A tryptophan on a β-strand marks this binding site, with hydrophobic side chains around it and charged ones nearby. It belongs to the target, a VOC family protein from Microbacteriaceae.

Target sequence: MLKQMHAVLPAADLARARKYYHDVLGMDAAEEHEQGQLLTYYVDGSAFDIYQTENAGTAKNTQLCFGTDDLDAEMRTMRERGVVFEEFEIPGVMKTENGVVTDEESRTAWFRDSEGNFLCVTQRLDAGMRSGDRSPTDAQMGGGM

The starting design, a helical minibinder of 67 residues: DEEDIDILEAVISNYIYVYTEQGPWTPRQRELVRRLIDYAERLADAVNASPAVRRQIATYRRILDRQ

In silico complex, binder last:
């Protein structure tokens, strides 16, 4: 029986990615596998991997989304560390305002990591999954809410 | 332009992933994804997007149609 899923992110230069996630996102790899060709990160009860490959940077999709309790504070810190958040408009559907798309349930911002992966950061607006409490295990992989 | 399509694919894939992870899509969630895909198709036509881009958008449409 299938049990759990983890995001797997490609990296053209895994050492560069390790440095980026440490310096910009404040994350350290918890595990190293495949003779140093795969790094595992844990974020608030969830996990993702970064894997060395020549094919990194070719995907156009959002590959991972992080949750936060305070999007404005996270974006301020990330901008100070050199992140440029995406700005766009999808007519009649949504647009960014200062890098943020806002809907009734969440605020979301997109950016690219050192390897060209599209990532996002999402803050739920007091609702989460309609649960009353935000637990350490509410962290999301690959999207906003 | 092509950069607009890249961002649009990132946005669509994010919502598809998030909504699928949470369980069955609600009517509101399905409508949002539909509008994003509709726009992606129009933009692909306007910029004469490559076959690879069009195949990816068609994949998003098939996912939507199963919801």
């Amino acid at each position: 029986m299938l049990k759990q899923m983890h995001a797997v992110l490609p990296a053209a230069d895994l050492a560069r990615a390790r440095k980026y996630y440490h310096d910009v996102l404040g994350m350290d790899a918890a595990e190293e596998h495949e003779q140093g060709q795969l790094l595992t990160y844990y974020v608030d009860g969830s996990a993702f991997d970064i894997y060395q490959t020549e094919n990194a940077g070719t995907a156009k999709n959002t590959q991972l989304c992080f949750g936060t309790d305070d999007l404005d504070a996270e974006m301020r810190t990330m901008r100070e560390r050199g992140v440029v958040f995406e700005e766009f408009e999808i007519p009649g559907v949504m647009k960014t305002e200062n890098g943020v798309v806002t809907d009734e349930e969440s605020r979301t911002a997109w950016f690219r990591d050192s390897e060209g992966n599209f990532l996002c950061v999402t803050q739920r607006l007091d609702a989460g999954m309609r649960s009353g409490d935000r637990s350490p295990t509410d962290a999301q992989m690959g999207g906003g809410m | 332009d092509e950069e607009d399509i890249d961002i649009l694919e990132a946005v669509i894939s994010n919502y598809i992933y998030v909504y699928t992870e949470q369980g069955p899509w609600t009517p509101r969630q399905r409508e949002l994804v539909r509008r994003l895909i509709d726009y992606a198709e129009r933009l692909a036509d306007a910029v004469n997007a490559s076959p690879a881009v069009r195949r990816q958008i068609a994949t998003y449409r098939r996912i939507l149609d199963r919801q």

Every structure and outcome here reflects a computed view of the interface, not a laboratory measurement. Each variant makes substitutions in the binder and is compared with its parent, the best design so far.

## Variant 1

Problem: Do A10D and Y15M improve binding, or are they a liability?

Solution: They are a predicted liability. In the parent's first helix, A10 sits against target T62 and F118, and Y15 against target M94. The variant cannot be placed reliably. Burying a charge at position 10 may be costly, but the two effects cannot be separated.

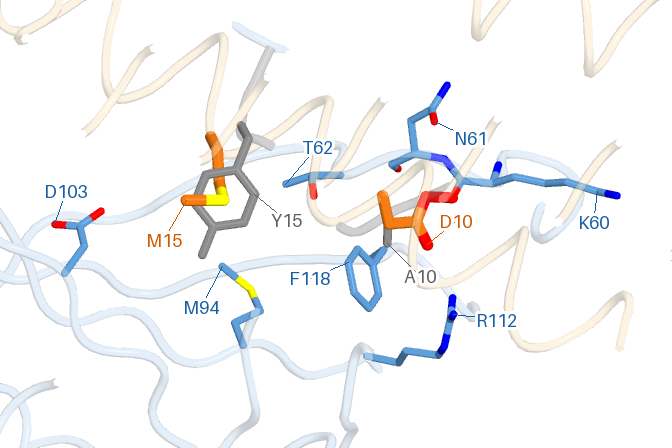
A10D and Y15M near target T62, M94 and F118, with old side chains gray, new ones orange and target residues blue. In every panel, a dashed line is a polar contact in that particular model; some don't hold up in repeat predictions, and the text doesn't count them.

## Variant 2

Problem: If built, would a variant with S13K and R35H outbind the parent?

Solution: Probably not; it is predicted to fall short. Position 13 trades a hydrogen bond to the backbone of target T62 for one to N61, and position 35 loses its bond to target G92. The binder shifts, breaking its D6 salt bridge with target K60.

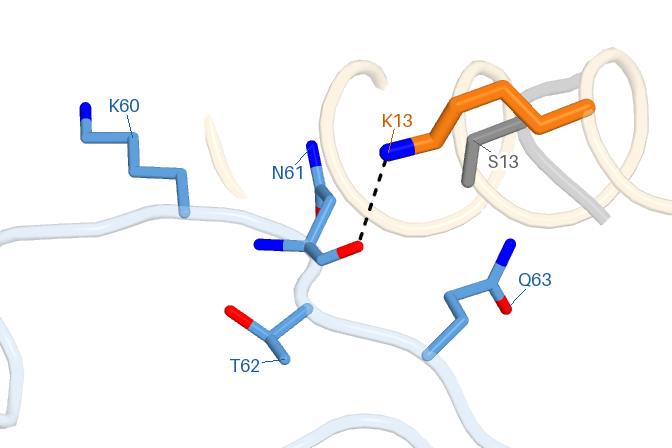
S13K beside target K60, N61, T62 and Q63.

## Variant 3

Problem: If the binder carried L32V and Y39F, would binding get stronger?

Solution: No, it is expected to weaken. On the second helix, F39 keeps the tyrosine's contacts with target I90 and P91, but V32 only grazes target M94, where leucine rests fully. Shorter reach is the likelier cause.

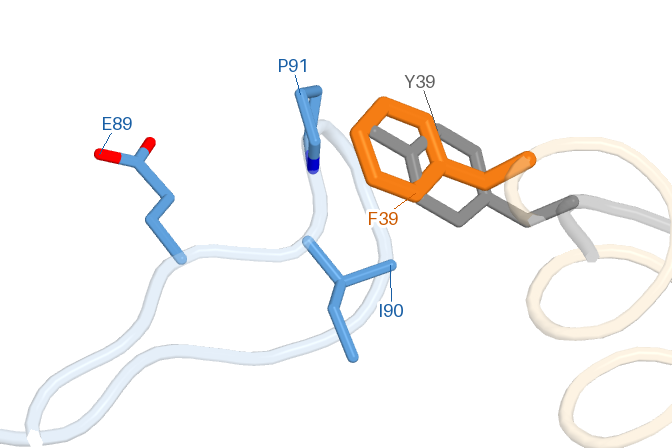
Y39F beside target I90 and P91.

## Variant 4

Problem: Do I7T and Y15W leave the target more firmly bound?

Solution: No, far less firmly in the prediction. The parent's I7 and Y15 cover target F88 and M94, while the variant has no dependable placement. A more polar residue at 7 or a bulkier ring at 15 could be responsible.

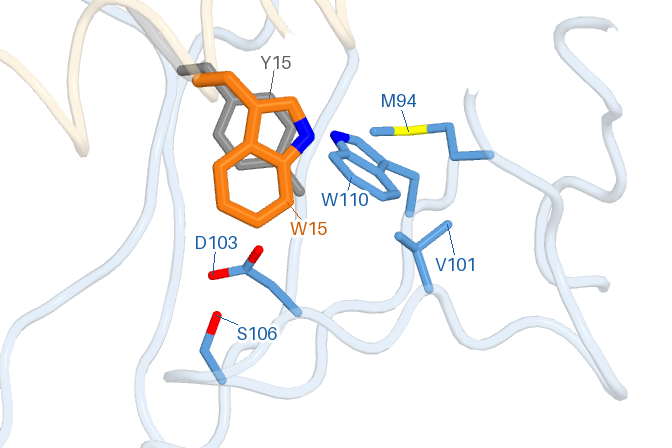
Y15W near target M94, V101 and W110.

## Variant 5

Problem: Do I7W and N14I help binding or hinder it?

Solution: They hinder predicted binding. The binder's W7 extends from target F88 to E86 and I90. Its I14 keeps target T62 and W110 and exchanges G143 for C65 and C120. Binder D6 leaves target F118, so the added bulk may disturb how the helix sits.

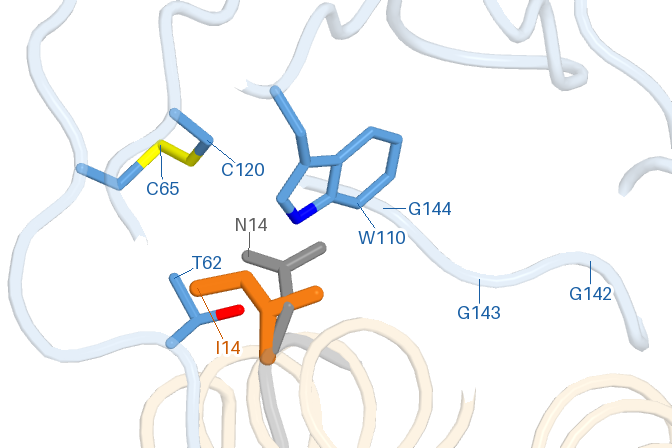
N14I among target T62, C65, W110 and C120.

## Variant 6

Problem: Would a variant with E3I and N14Y beat the parent?

Solution: Most likely, yes; predicted binding improves, and both substitutions carry forward. Binder E3 hardly reaches target R112, whereas I3 lies on target F88 and I90. Binder Y14 keeps target W110, reaches C65, C120 and M141, and hydrogen-bonds to T108 and T122 as the binder shifts. A ring tipped with a hydroxyl seems suited to this partly polar pocket, though either substitution may supply the gain.

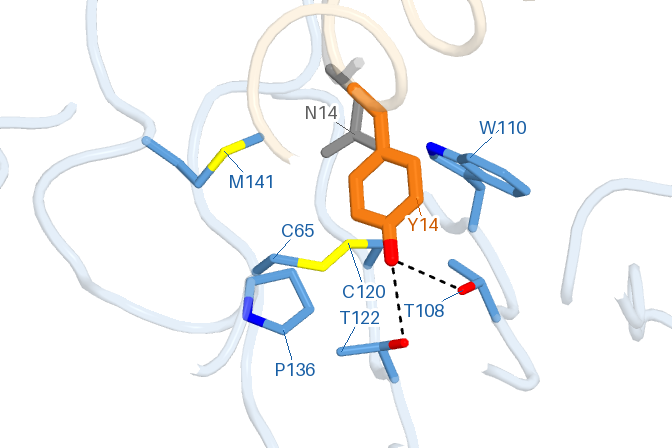
N14Y among target C65, T108, W110, C120 and T122.

## Variant 7

Problem: Would I3L and Y17I strengthen binding?

Solution: No, modelled binding stays about the same. Binder L3 keeps target I90 but releases F88, and I17 gives up the tyrosine's contacts with the target's C-terminal stretch. New contacts, such as binder I7 with target W110, may compensate. The parent stays.

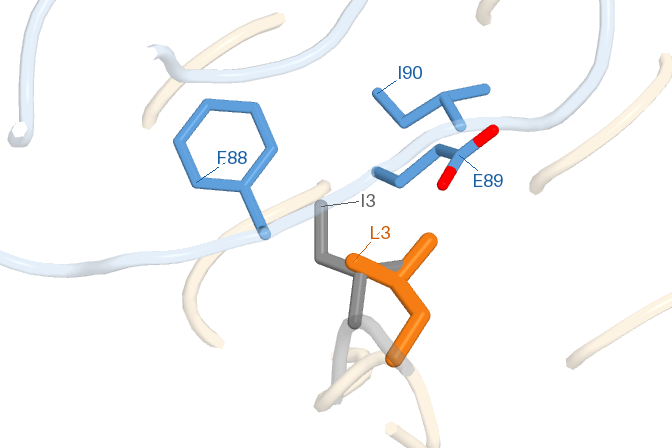
I3L beside target F88, E89 and I90.

## Variant 8

Problem: Does R35K hold the target more firmly than the parent does?

Solution: No, about as firmly, by prediction. Lysine still lies against target V93 but lacks arginine's hydrogen bond to the backbone of target G92, suggesting that this bond adds little. R35 stays.

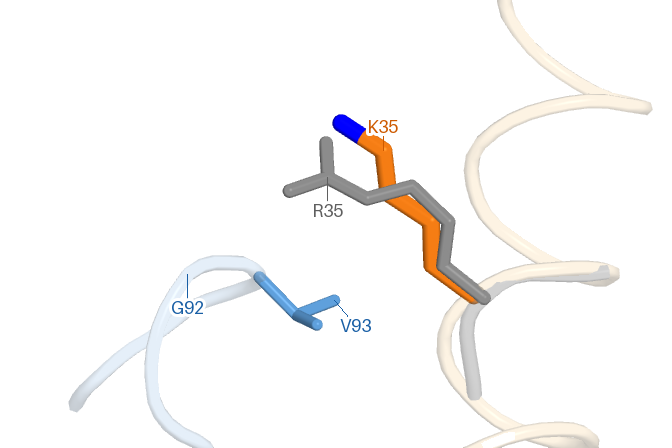
R35K beside target G92 and V93.

## Variant 9

Problem: Are Y19R and E21M an asset or a liability?

Solution: They are a liability for computed binding. Binder R19 forms salt bridges with target D103 and E105, which tyrosine only brushes, and position 21 has no lasting contact either way. Binder Y14 and Y15 lose target M141 and W110 respectively, which may outweigh the new charge pairs.

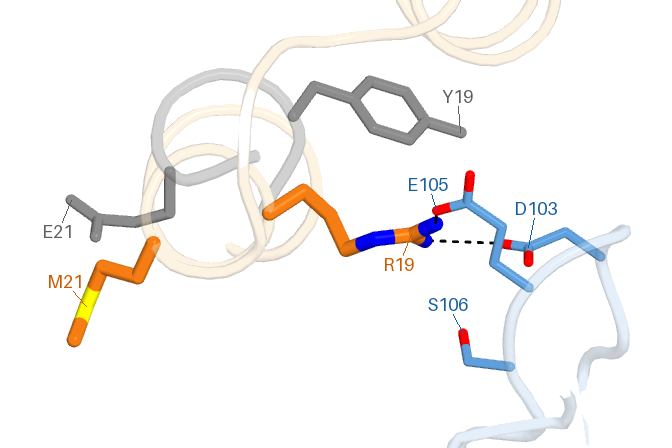
Y19R and E21M with target D103, E105 and S106.

## Variant 10

Problem: Assuming it were built, would a variant with V18Y and Y60W surpass the parent?

Solution: Probably not; its predicted binding falls short. Binder Y18 reaches target S106, where valine has no steady partner. On the third helix, W60 loses a faint contact with target M145, and binder Y17 leaves target Q140. These small changes do not clearly explain the decline.

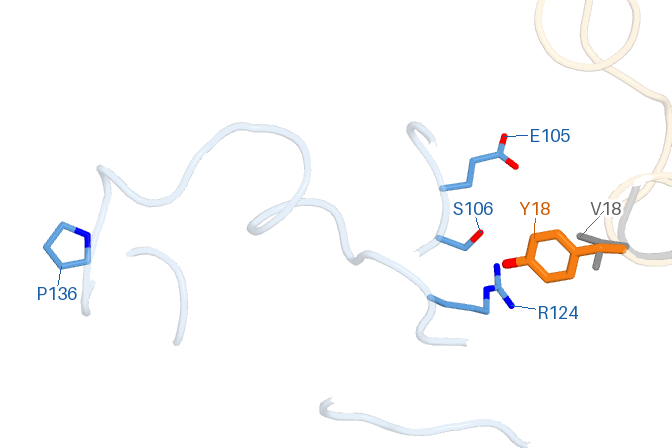
V18Y near target E105 and S106.

## Variant 11

Problem: With D6Q and L36Y, would binding get stronger?

Solution: No, it is predicted to weaken greatly. Neutral Q6 loses the salt bridge to target K60 and the contact with target F118. Binder Y36 keeps target I90 and V93 but misses M94. The binder shifts, and its A10 loses a backbone hydrogen bond to target K60. Either substitution could be unseating it.

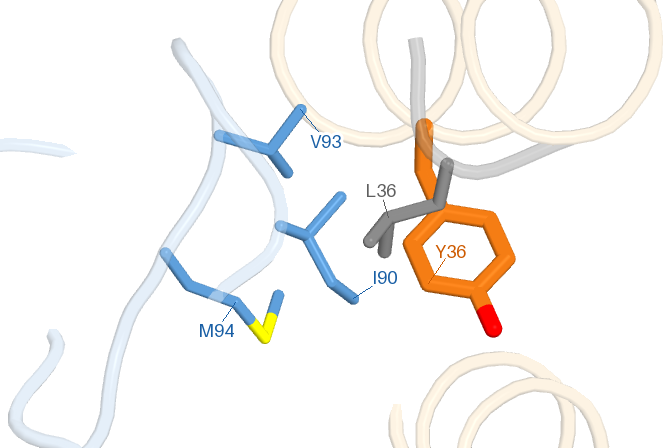
L36Y beside target I90, V93 and M94.

## Variant 12

Problem: Is the target bound more firmly with L8K and E21S?

Solution: No, much less firmly, as modelled. Binder K8 still meets target I90, but binder I3 comes away from target F88 and I90. Position 21 remains without a steady partner, so a charge on this hydrophobic patch is the more plausible cause.

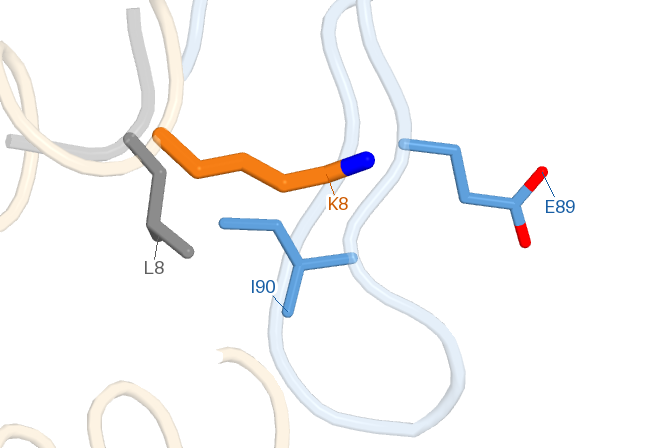
L8K beside target E89 and I90.

## Variant 13

Problem: Does E9L improve binding, or is it a liability?

Solution: It improves predicted binding and joins the parent. Both side chains lie against target K60, but now binder Q56 also touches that lysine and hydrogen-bonds to its backbone, while binder I7 reaches target W110. Leucine may better suit the lysine's hydrocarbon stem, outweighing losses such as binder Y14's bond to target T108.

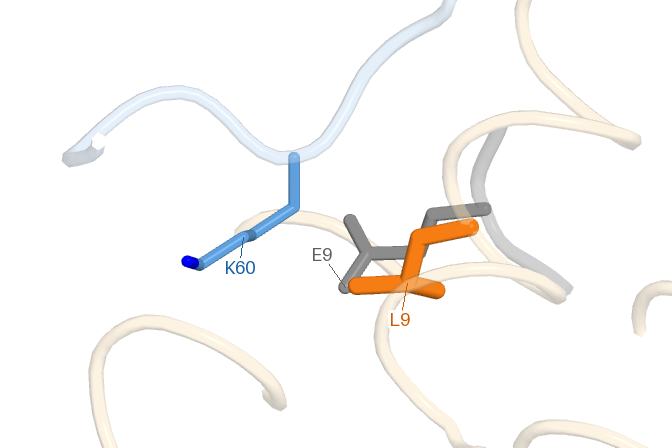
E9L beside target K60.

## Variant 14

Problem: Would a binder built with D1S and Y17D beat the parent?

Solution: Most likely, yes; computed binding is stronger, and both are kept. Position 1 loses a backbone hydrogen bond with target E89, and position 17 a glancing contact with target M141. Neither new residue steadily touches the target. Binder Y14 regains its bond to target T108, so the benefit may be indirect.

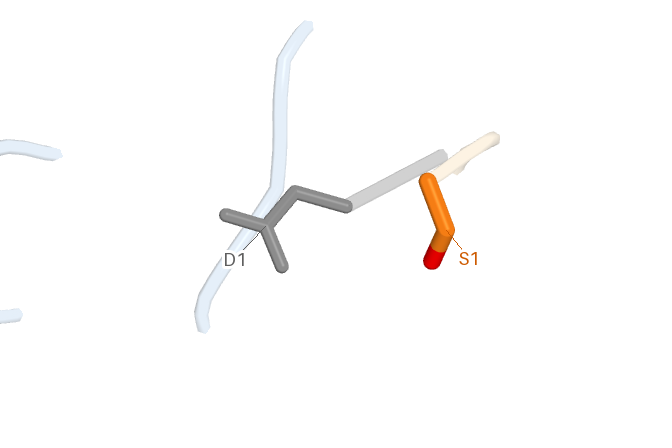
D1S, with no target residue close enough to draw.

## Variant 15

Problem: If the binder carried Y15I, would it bind more strongly?

Solution: No, binding is expected to weaken. Isoleucine keeps target M94 but loses W110, and the neighbouring binder Y14 loses its hydrogen bonds to target T108 and T122. A new bond from binder Q22 to target E105 does not make up the difference. The tyrosine ring may help seat its neighbour.

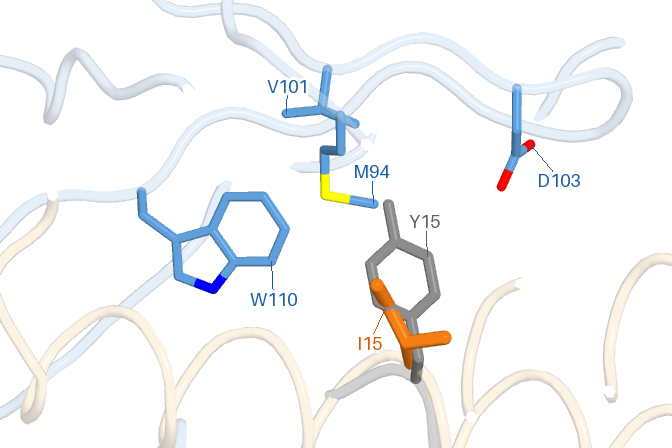
Y15I near target M94 and W110.

## Variant 16

Problem: Do D4E and R28L give a firmer hold on the target?

Solution: No, the predicted hold is about equal, and the parent stays. Binder E4 preserves the salt bridge to target R112, while L28 gives up the one to target E104. That second bridge appears dispensable, perhaps because water competes for its charges.

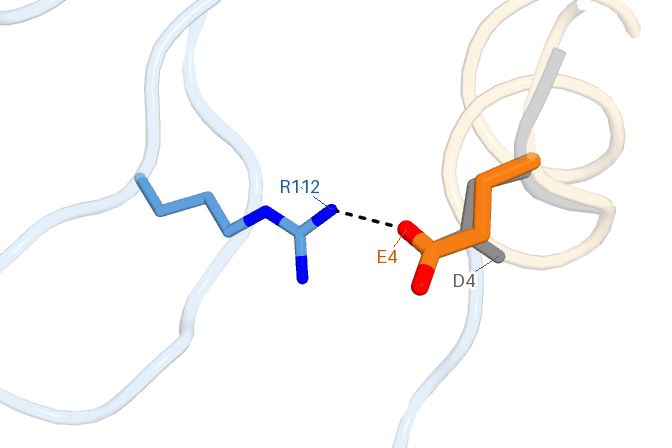
D4E beside target R112.

## Variant 17

Problem: Does S13N help binding or hurt it?

Solution: It hurts predicted binding. Like serine, asparagine touches target N61 and hydrogen-bonds to the backbone of target T62. However, binder Q56 leaves target K60, and binder Y60 takes over the backbone bond there. The larger side chain may fit this loop less well.

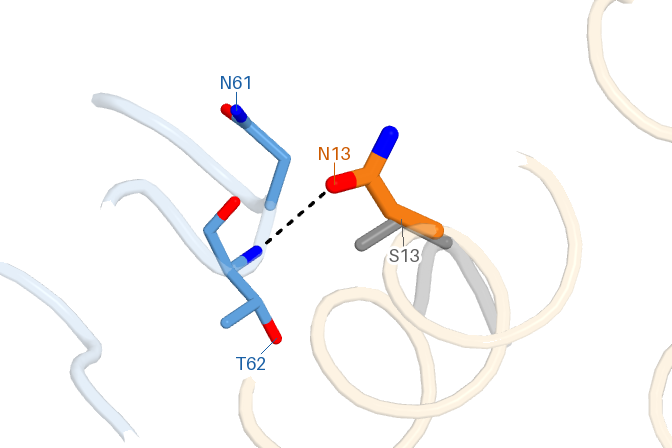
S13N beside target N61 and T62.

## What the target wants

The best design is variant 14, combining D1S, E3I, E9L, N14Y and Y17D. It is predicted to bind far better than the start, with a confidently modelled interface.

Final sequence: SEIDIDILLAVISYYIDVYTEQGPWTPRQRELVRRLIDYAERLADAVNASPAVRRQIATYRRILDRQ

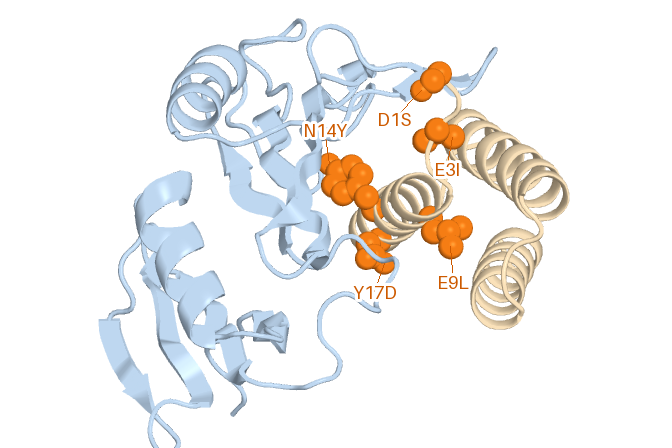
The final complex, with the target pale blue, the binder pale orange and side chains that differ from the start as orange spheres.

The predictions favor a first helix that carries most of the interface. Its Y14 lies against target W110 and bonds to T108 and T122, while its Y15 spans target M94 and W110. Hydrophobic binder residues at 3, 7, 8 and 11 cover the patch around target F88 and I90. From the second helix, L32, L36 and Y39 cover the target's stretch from I90 to M94.

Along the target's K60 to T62 loop, the predictions favor an acidic D6, a nonpolar L9, and small residues at 10 and 13 that let the backbones approach. Binder positions 4, 17, 28 and 35 appear more tolerant. The predictions argue against charge on the hydrophobic patch, a shorter side chain at 32, replacing tyrosine at 15, and added bulk at 7, 13 or 36, although only the effects at 13 and 15 are seen in isolation.